Designing a binder for an acidic, tyrosine-rich face of a DUF433 protein

How does a small helical protein hold a surface that changes character from one end to the other? The target is a DUF433 domain-containing protein from the Bacteroidota/Chlorobiota group. One side of the chosen site is a helix carrying acids, D31, E34 and E35, with the tyrosines Y27 and Y32 among them and Y37 just beyond. The other side is loop, where R11, K12 and R23 bring positive charge, L13 offers a greasy patch, and Y46 and D47 lie near the end. A binder must answer negative charge in one place, positive charge in another, and flat aromatic rings in between.

Throughout this document, the structures and the binding outcomes alike are computed, not measured in a laboratory.

Target sequence: MINDYIEVNPRKLGGTPVFRETRIPVYVLFDYLEEGYTVEAFLDQYDIDPDLVYGFMRALRGTFVTEEEIQA

The binder is a minibinder of 93 residues. In the starting model its helices 3 and 4 do most of the work: on helix 4, K72 pairs with target D31 and D58 with target R23, while on helix 3, A42, V45, L48 and D49 line the contact with the loops.

Starting binder sequence: SRAQAEFLSSKLSREELEDADRAVARAGTAPEQVKEIAKFEAQFVKKLDKSELSDEEDRIAAEILQRLSALKKADPGLSQEERLSLFRDLIGF

In silico complex, binder last:
């Protein structure tokens, strides 16, 4: 589940979604990807557990697969 | 604001702020400017992770990050001069 990897806490950046046990906003990962950087480049820049980031990406992918409904 | 610039100075050295200013000012294109602002953002976030923040400091940090995110967007109407001026206003230069 996505919530295993991110948290929303009013005492961490005003409730901005962050990776668990950090103050690294989830949107920063997407800023990196939008600029053409790899996930590995993001991980090298930040001191964050890679399992949080990869776990988040896997869980996020799963929501799009399970939420898609195709009307035949 | 003055509070945001003071908070940045509490987390980053004067040299780190001057290095960021020079890097953004020297950028020859908007994408290069944005790249330098992103590097500054990453540096700032690393300092936040090592800090215990009061509720007020945490709100200020969130505001700074939102302003940095806005500066990284390729929004029409924001020139390189405007982006530099806004970056300098944020860091207190």
């Amino acid at each position: 589940m996505i919530n295993d990897y991110i948290e929303v806490n009013p005492r961490k950046l005003g409730g901005t979604p962050v990776f668990r046990e950090t103050r690294i906003p989830v949107y920063v990962l997407f800023d990196y990807l939008e600029e053409g950087y790899t996930v590995e480049a993001f991980l090298d820049q930040y001191d964050i557990d890679p399992d949080l980031v990869y776990g988040f990406m896997r869980a996020l992918r799963g929501t799009f697969v399970t939420e898609e409904e195709i009307q035949a | 604001s003055r509070a945001q610039a003071e908070f940045l100075s509490s987390k980053l050295s004067r040299e780190e702020l001057e290095d960021a200013d020079r890097a953004v000012a020297r950028a020859g294109t908007a994408p290069e400017q944005v790249k330098e602002i992103a590097k500054f953002e990453a540096q700032f976030v690393k300092k936040l992770d090592k800090s215990e923040l009061s509720d007020e400091e945490d709100r200020i940090a969130a505001e700074i990050l939102q302003r940095l995110s806005a500066l990284k967007k390729a929004d029409p109407g924001l020139s390189q001069e405007e982006r530099l001026s806004l970056f300098r206003d944020l860091i207190g230069f």

Each design below is compared with the parent, meaning the best design so far.

1. Q: Binder residue D58 sits on helix 4, facing the target's loops. Is it true that D58Y would leave binding to the target unaffected?
A: No, binding is predicted to drop sharply, and the parent stays. In the parent, D58 forms a salt bridge with target R23, hydrogen-bonds to the backbone of L13 and G14, and touches K12 and L13. With Y58 the model gives no trustworthy placement, so no new contacts can be read. A likely reason is that tyrosine has no negative charge to offer R23.

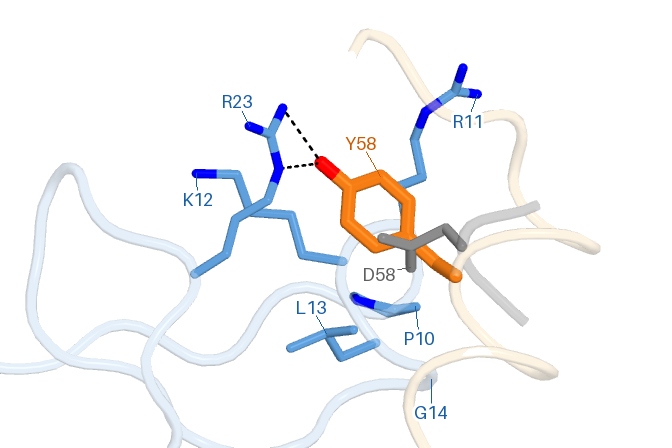
Close-up of D58Y, with the old side chain gray, the new one orange, and target residues P10, R11, K12, L13, G14 and R23 blue. The close-ups each come from a single predicted structure, whose polar contacts are dashed; the text follows the consensus of the predictions, so the two can differ.

2. Q: Should D58F, at the same helix 4 position, be considered a gain-of-binding variant?
A: No, it is predicted to lose binding, again by a large margin, and the parent is kept. The same contacts are at stake: the salt bridge to target R23 and the hydrogen bonds to the backbone of L13 and G14. Phenylalanine can make neither kind of contact with its side chain, which probably accounts for much of the loss. Here too the modelled pose is too uncertain to show what F58 does instead.

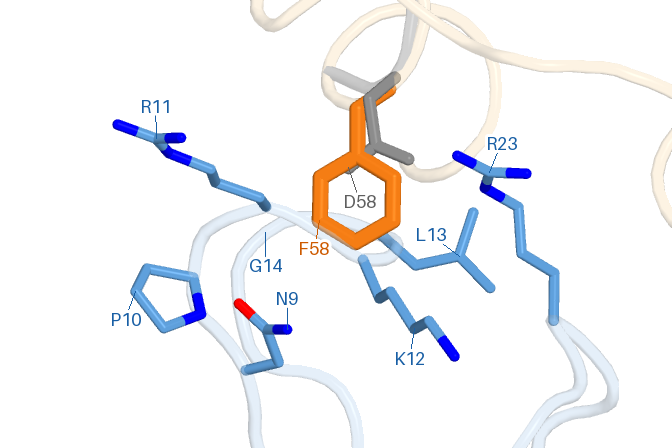
Close-up of D58F, laid onto the earlier design's pose, near target residues N9, P10, R11, K12, L13, G14 and R23.

3. Q: K72 lies further along helix 4, opposite the target's acidic helix. Suppose K72R were present. Would this binder become a poorer binder of the target?
A: No, a much better one, by prediction, and K72R becomes part of the new parent. K72 forms a salt bridge with target D31; R72 forms one with E35 instead and also rests against it. Elsewhere, D58 gives up its hydrogen bond to the backbone of G14. Arginine keeps the positive charge but carries it on a broader group, which may suit this acidic surface better.

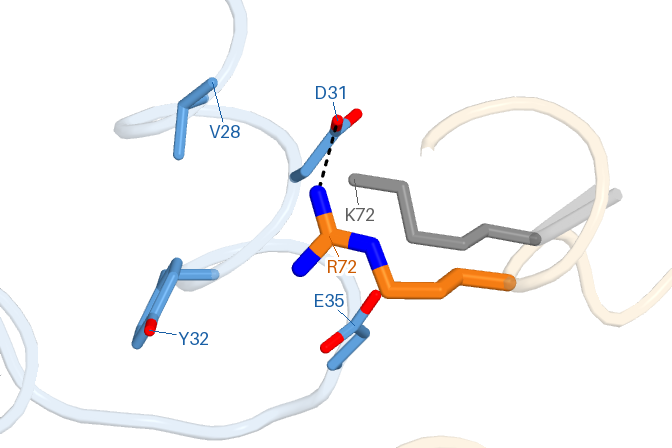
Close-up of K72R, with target residues V28, D31, Y32 and E35.

4. Q: D49 is on helix 3, beside the loop that holds target R23. Would swapping the parent for the D49T variant improve our hit against the target?
A: No, a setback is predicted, of plain size, and the parent stays. The substitution keeps the main contact, since T49 still hydrogen-bonds to the backbone of R23, as D49 does. Nearby, V45 loses its contact with Y46, while D58 regains a hydrogen bond to the backbone of G14. These shifts do not clearly explain the drop; threonine's shorter, differently shaped side chain may simply fit less well.

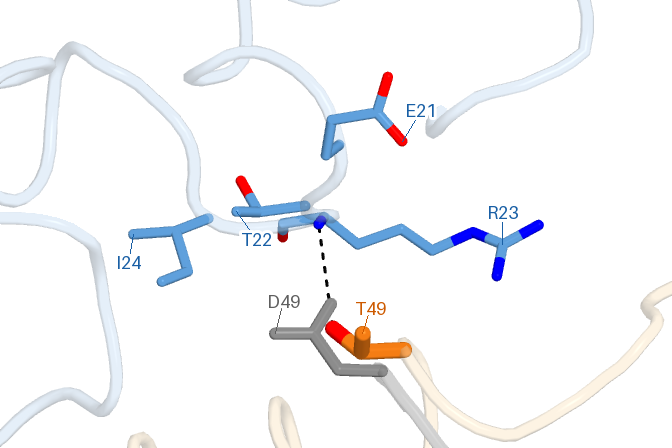
Close-up of D49T, with target residues E21, T22, R23 and I24.

5. Q: A42 is a small residue in the middle of the helix 3 contact. Is the A42L variant a stronger or weaker binder than the parent?
A: Weaker, and by a wide margin in the predictions, so the parent stays. A42 touches target Q45 and Y46. L42 reaches more of the target, touching V28, Y32 and Y46, and its backbone hydrogen-bonds to Y46. But contacts vanish on helix 4: the L65 backbone bond to Y27, R72 against E35, and the K73 salt bridge with D31. The inference is that leucine's bulk shifts the binder and costs it those contacts.

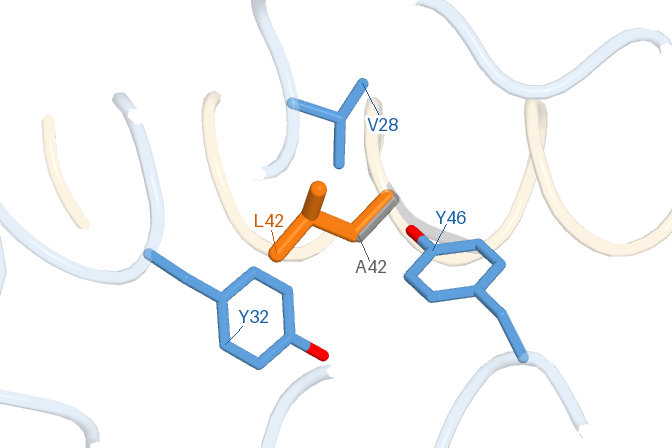
Close-up of A42L, with the old binder laid onto the new pose, near target residues V28, Y32 and Y46.

6. Q: L48, on helix 3, lies close to target R23. Is it true that L48E would leave binding to the target unaffected?
A: No, binding is expected to fall a long way, and the parent is retained. In the parent, the backbone of L48 hydrogen-bonds to R23. With E48 the model no longer settles on a reliable pose, so the fate of that bond is unknown. A glutamate might have been expected to attract the positive R23, yet that possible gain evidently does not carry the design. Replacing a greasy side chain with a charged one is a plausible cause.

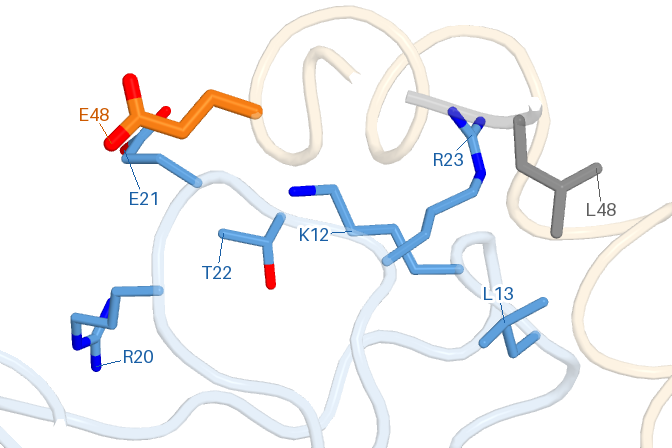
Close-up of L48E, laid onto the earlier design's pose, near target residues K12, L13, R20, E21, T22 and R23.

7. Q: A38 sits on helix 3, one turn before A42, close to target Y32. Should A38F be considered a gain-of-binding variant?
A: Yes, it is predicted to gain binding, by a plain margin, and F38 enters the parent. A38 makes only slight contact with Y32, whereas F38 lies against D31, Y32, E35 and Y37. There are costs: E41 loses a hydrogen bond to Y46, D58 its salt bridge with R23, and R72 its contact with E35. A large aromatic ring between two target tyrosines probably supplies the surface that alanine lacks.

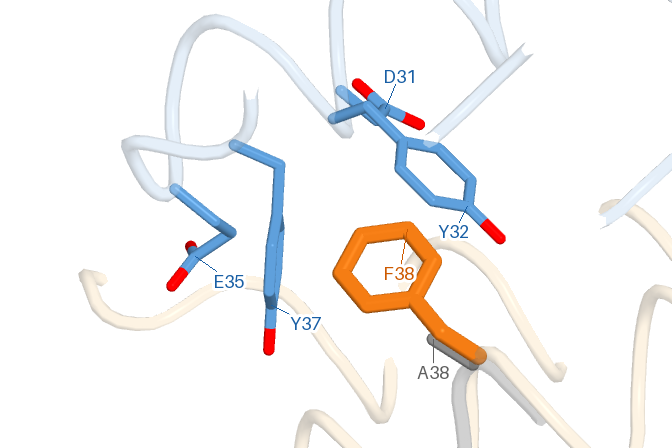
Close-up of A38F, with target residues D31, Y32, E35 and Y37.

8. Q: Return to A42 on helix 3. Suppose A42M were present. Would this binder become a poorer binder of the target?
A: Yes, a poorer one, the predictions say, and the parent stays. A42 touches target Q45 and Y46; M42 touches Y32 instead, and its backbone hydrogen-bonds to Y46. E41 gains a hydrogen bond to Y27, but F38 loses Y37, and the backbone bonds from L48 to R23 and from L65 to Y27 disappear. As with leucine, a longer side chain here seems to disturb neighbouring contacts.

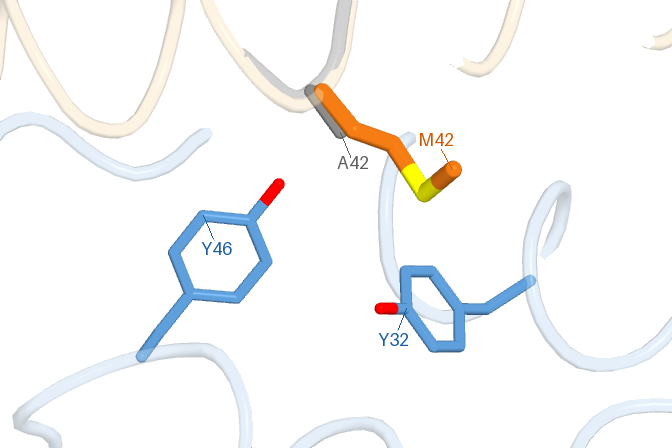
Close-up of A42M, with the old binder laid onto the new pose, near target residues Y32 and Y46.

9. Q: Q66 is on helix 4, near target Y27. Would swapping the parent for the Q66W variant improve our hit against the target?
A: No, it is predicted to be a lateral change, and the parent is not replaced. Q66 only brushes Y27. W66 lies against that tyrosine and its backbone hydrogen-bonds to it, while S69 also comes into contact with Y27. Against this, A74 loses its backbone bond to E35. The extra aromatic surface may be offset by that loss, though the contacts do not settle the matter.

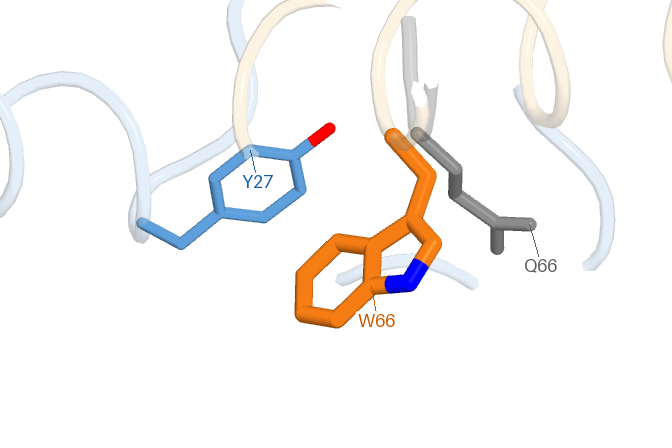
Close-up of Q66W, with target residue Y27.

10. Q: Three substitutions now arrive together: F38Y and D49E on helix 3, and Q66S on helix 4. Is the F38Y, D49E, Q66S variant a stronger or weaker binder than the parent?
A: Weaker, plainly so in the predictions, and the parent stays. Y38 keeps contact with target Y32, E35 and Y37, adds Y46, and hydrogen-bonds to the backbone of D31. E49 touches T22 but no longer hydrogen-bonds to the backbone of R23, and S66 brushes Y27 much as Q66 does. The lost bond at position 49 may contribute, but the three changes cannot be separated.

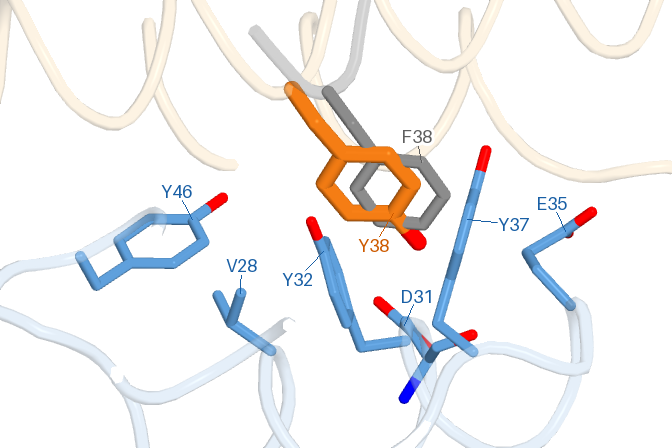
Close-up of F38Y, with target residues V28, D31, Y32, E35, Y37 and Y46.

11. Q: At the same helix 3 position near target R23, is it true that D49N would leave binding to the target unaffected?
A: No, binding is predicted to rise, by a plain margin, and N49 joins the parent. D49 hydrogen-bonds to the backbone of R23; N49 keeps that bond and also touches T22. E41 gains contacts with V28 and Y46, while L48 and S51 lose backbone bonds to R23. Asparagine is close to aspartate in size but uncharged, so it can probably keep the useful bond while fitting this spot better.

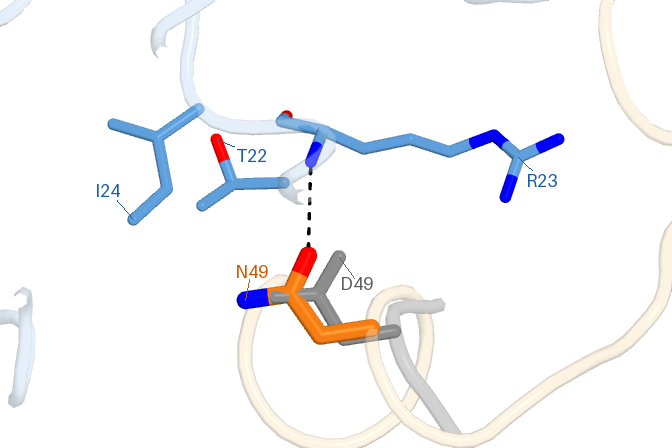
Close-up of D49N, with target residues T22, R23 and I24.

12. Q: Consider E41R and A42G on helix 3 together with K73R on helix 4. Should this set be considered a gain-of-binding variant?
A: No, binding is predicted to be neutral, and the parent is kept. R41 forms a salt bridge with target D31 while keeping its contact with V28 and its hydrogen bond to Y46. G42 only grazes Q45 and Y46, which A42 touches more fully. K73 pairs with D31, but R73 pairs with E35. New charge pairs may be balanced by contacts lost elsewhere, including the D58 salt bridge with R23; no single substitution can be judged from this set.

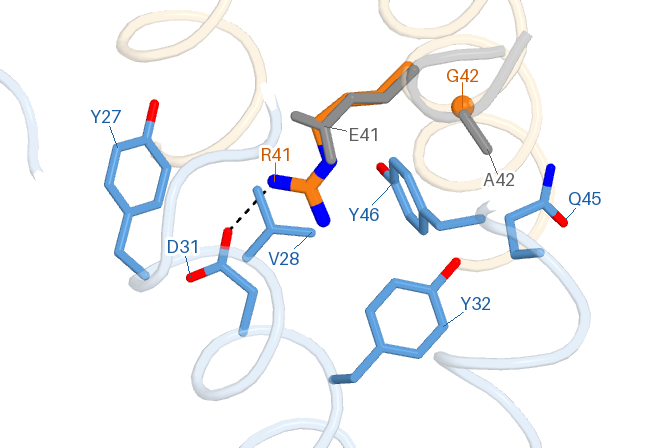
Close-up of E41R and A42G, with target residues Y27, V28, D31, Y32, Q45 and Y46.

13. Q: K35 is near the start of helix 3, at the edge of the site by target Y37. Suppose K35R were present. Would this binder become a poorer binder of the target?
A: No, about as good as before, by prediction, and the parent stays. K35 scarcely meets Y37, while R35 rests against it. The positive charge is the same in both, and no other contact changes. One more contact at the rim appears to be worth little.

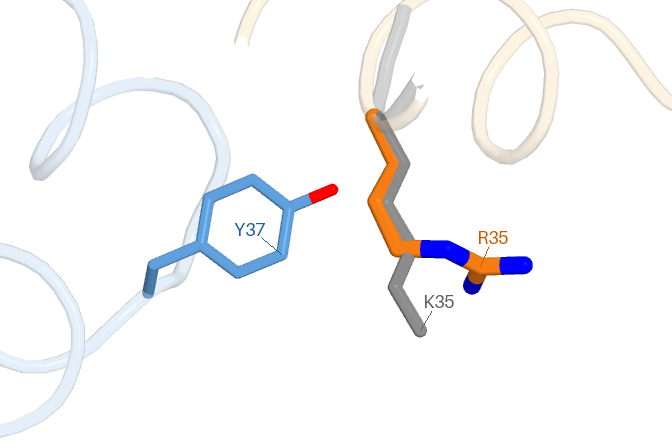
Close-up of K35R, with target residue Y37.

14. Q: Another group: F38Q and V45L on helix 3, with A62F on helix 4. Would swapping the parent for the F38Q, V45L, A62F variant improve our hit against the target?
A: No, a severe setback is predicted, and the parent remains. F38 lies against target D31, Y32, E35 and Y37; Q38 merely skims them. The other two gain contacts: L45 adds P25 and Y46 to I24, and F62 adds G14 to L13. Losing the aromatic ring at 38 is a reasonable suspect, but the group does not isolate it.

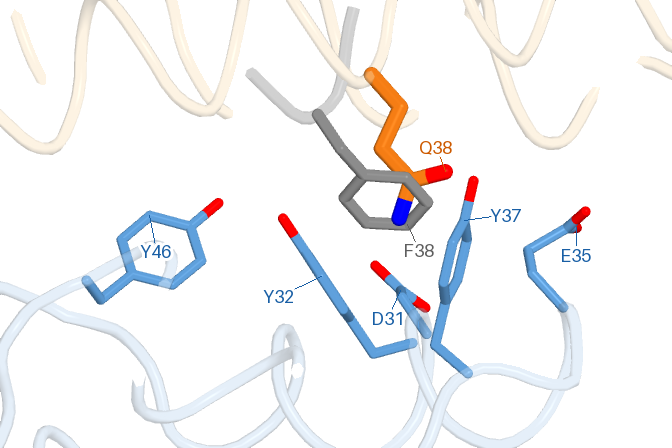
Close-up of F38Q, with target residues D31, Y32, E35, Y37 and Y46.

15. Q: Next come K46N on helix 3, and S69R and K73R on helix 4. Is the K46N, S69R, K73R variant a stronger or weaker binder than the parent?
A: Stronger, by a plain margin in the predictions, and all three substitutions enter the parent. K46 hardly meets the target; N46 hydrogen-bonds to the backbone of Q45 and D47 and touches Y46 and D47. S69 hydrogen-bonds to D31, while R69 forms a salt bridge with it and touches Y27. K73 pairs with D31 alone, R73 with both D31 and E34. More positive charge facing the acidic helix is a likely help, but the credit belongs to the set.

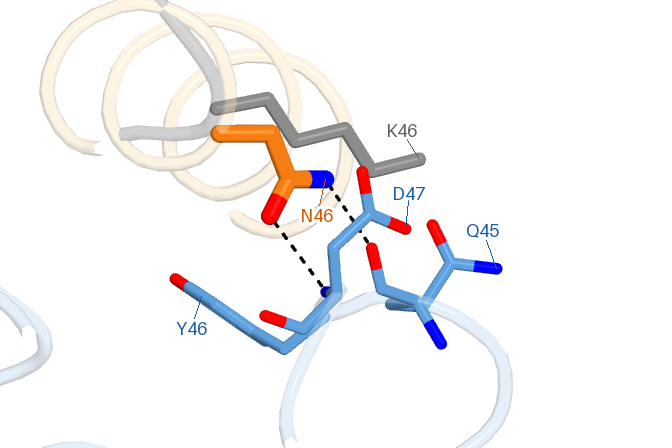
Close-up of K46N, with target residues Q45, Y46 and D47.

16. Q: E41 is on helix 3, next to A42. Is it true that E41H would leave binding to the target unaffected?
A: No, binding is predicted to drop heavily, and the parent stays. E41 has only light contact with target Y27, V28 and Y46. H41 does more, touching V28 and Y46 and hydrogen-bonding to Y46. Meanwhile F38 loses Y37, V45 loses Y46 and R72 loses its contact with D31. Those losses may matter, but they hardly explain so large a fall.

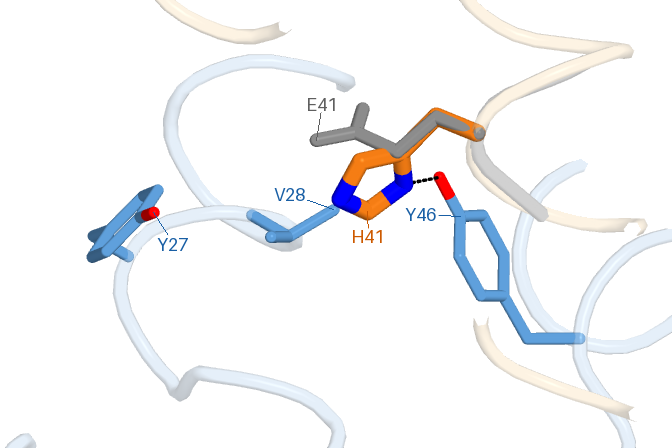
Close-up of E41H, with target residues Y27, V28 and Y46.

17. Q: Should A42N, back in the middle of helix 3, be considered a gain-of-binding variant?
A: No, it is predicted to lose binding, and by a large margin, so the parent is kept. On paper the contacts improve: N42 still touches target Q45 and Y46, as A42 does, and adds a hydrogen bond to the backbone of Q45. N49 also gains contact with I24. The contacts therefore do not explain the result. One inference is that a larger, polar side chain is costly in this tight place.

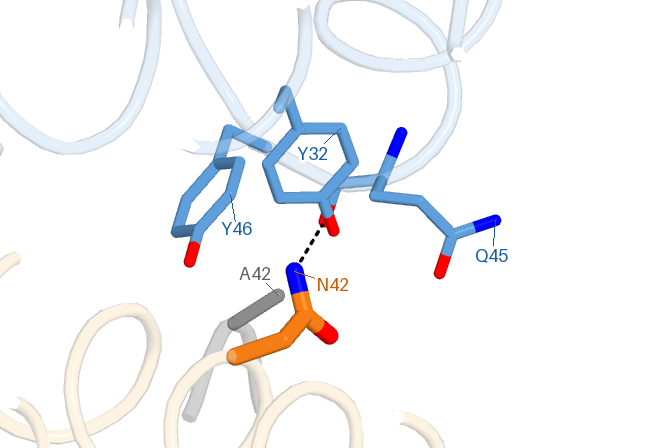
Close-up of A42N, with target residues Y32, Q45 and Y46.

18. Q: A62 is on helix 4, against target L13. Suppose A62E were present. Would this binder become a poorer binder of the target?
A: No, about as good as before, the predictions suggest, and the parent is unchanged. A62 touches L13, and so does E62, with no other contact altered. The position probably tolerates a longer, charged side chain because the one contact it makes survives.

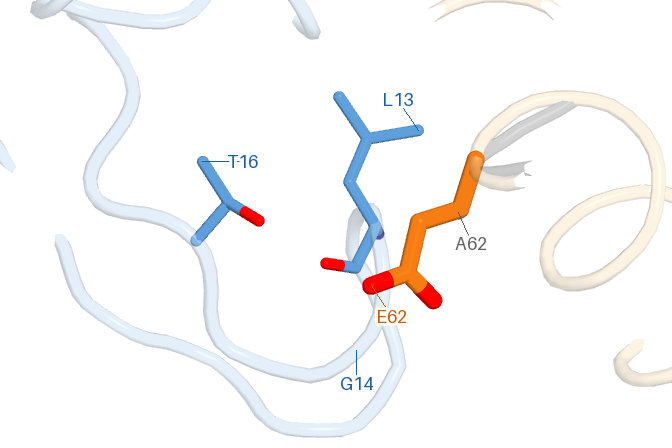
Close-up of A62E, with target residues L13, G14 and T16.

The overall best is thus the design from question 15, which carries A38F, K46N, D49N, S69R, K72R and K73R relative to the start. It is predicted to bind far better than the starting design, and its modelled interface is confident.

Final binder sequence: SRAQAEFLSSKLSREELEDADRAVARAGTAPEQVKEIFKFEAQFVNKLNKSELSDEEDRIAAEILQRLRALRRADPGLSQEERLSLFRDLIGF

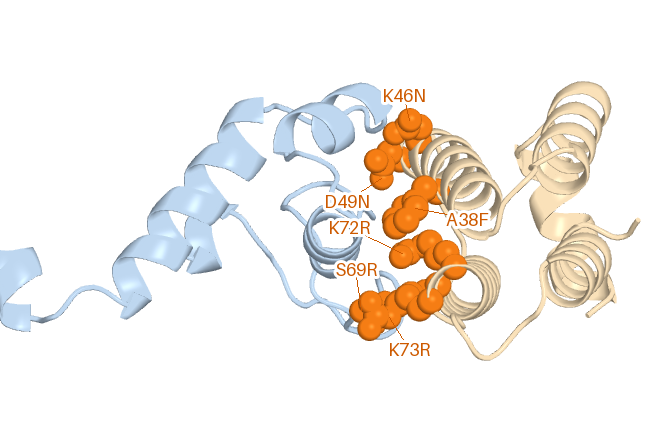
The whole final complex, with the target pale blue, the binder pale orange, and the side chains that differ from the start shown as orange spheres.

What, then, does this target want from a binder? Against the acidic helix, the predictions favor arginine. K72R is the clearest case, since it was tried alone; R69 and R73 arrived in a winning group, and K73R also appeared in a neutral one, so their separate worth is open. In the final model these three arginines all pair with D31, and R73 reaches E34 as well.

Among the tyrosines, position 38 favors a large aromatic side chain. Phenylalanine beats alanine there, while tyrosine and glutamine appear only in weaker groups. Position 42 favors something small: leucine, methionine and asparagine are all predicted to hurt, and glycine was seen only within a neutral set. Extra contacts at 42 are no recommendation by themselves.

Near the loops, position 58 favors aspartate, which meets R23 and the backbone of L13; aromatic replacements are predicted to be very costly. Position 49 favors asparagine over aspartate, with threonine worse and glutamate seen only in a weaker group. Position 48 favors leucine over glutamate. Asparagine at 46 looks promising through its bonds to the backbone of Q45 and D47, though it too came with partners.

What should be avoided is bulk at 42, loss of the acid at 58, a charge at 48, and histidine at 41. Positions 35, 62 and 66 seem more forgiving: K35R, A62E and Q66W each change little, so effort there is expected to repay less. The broader lesson is to match charge and shape where the interface depends on them, and not to judge a substitution by the number of contacts it adds.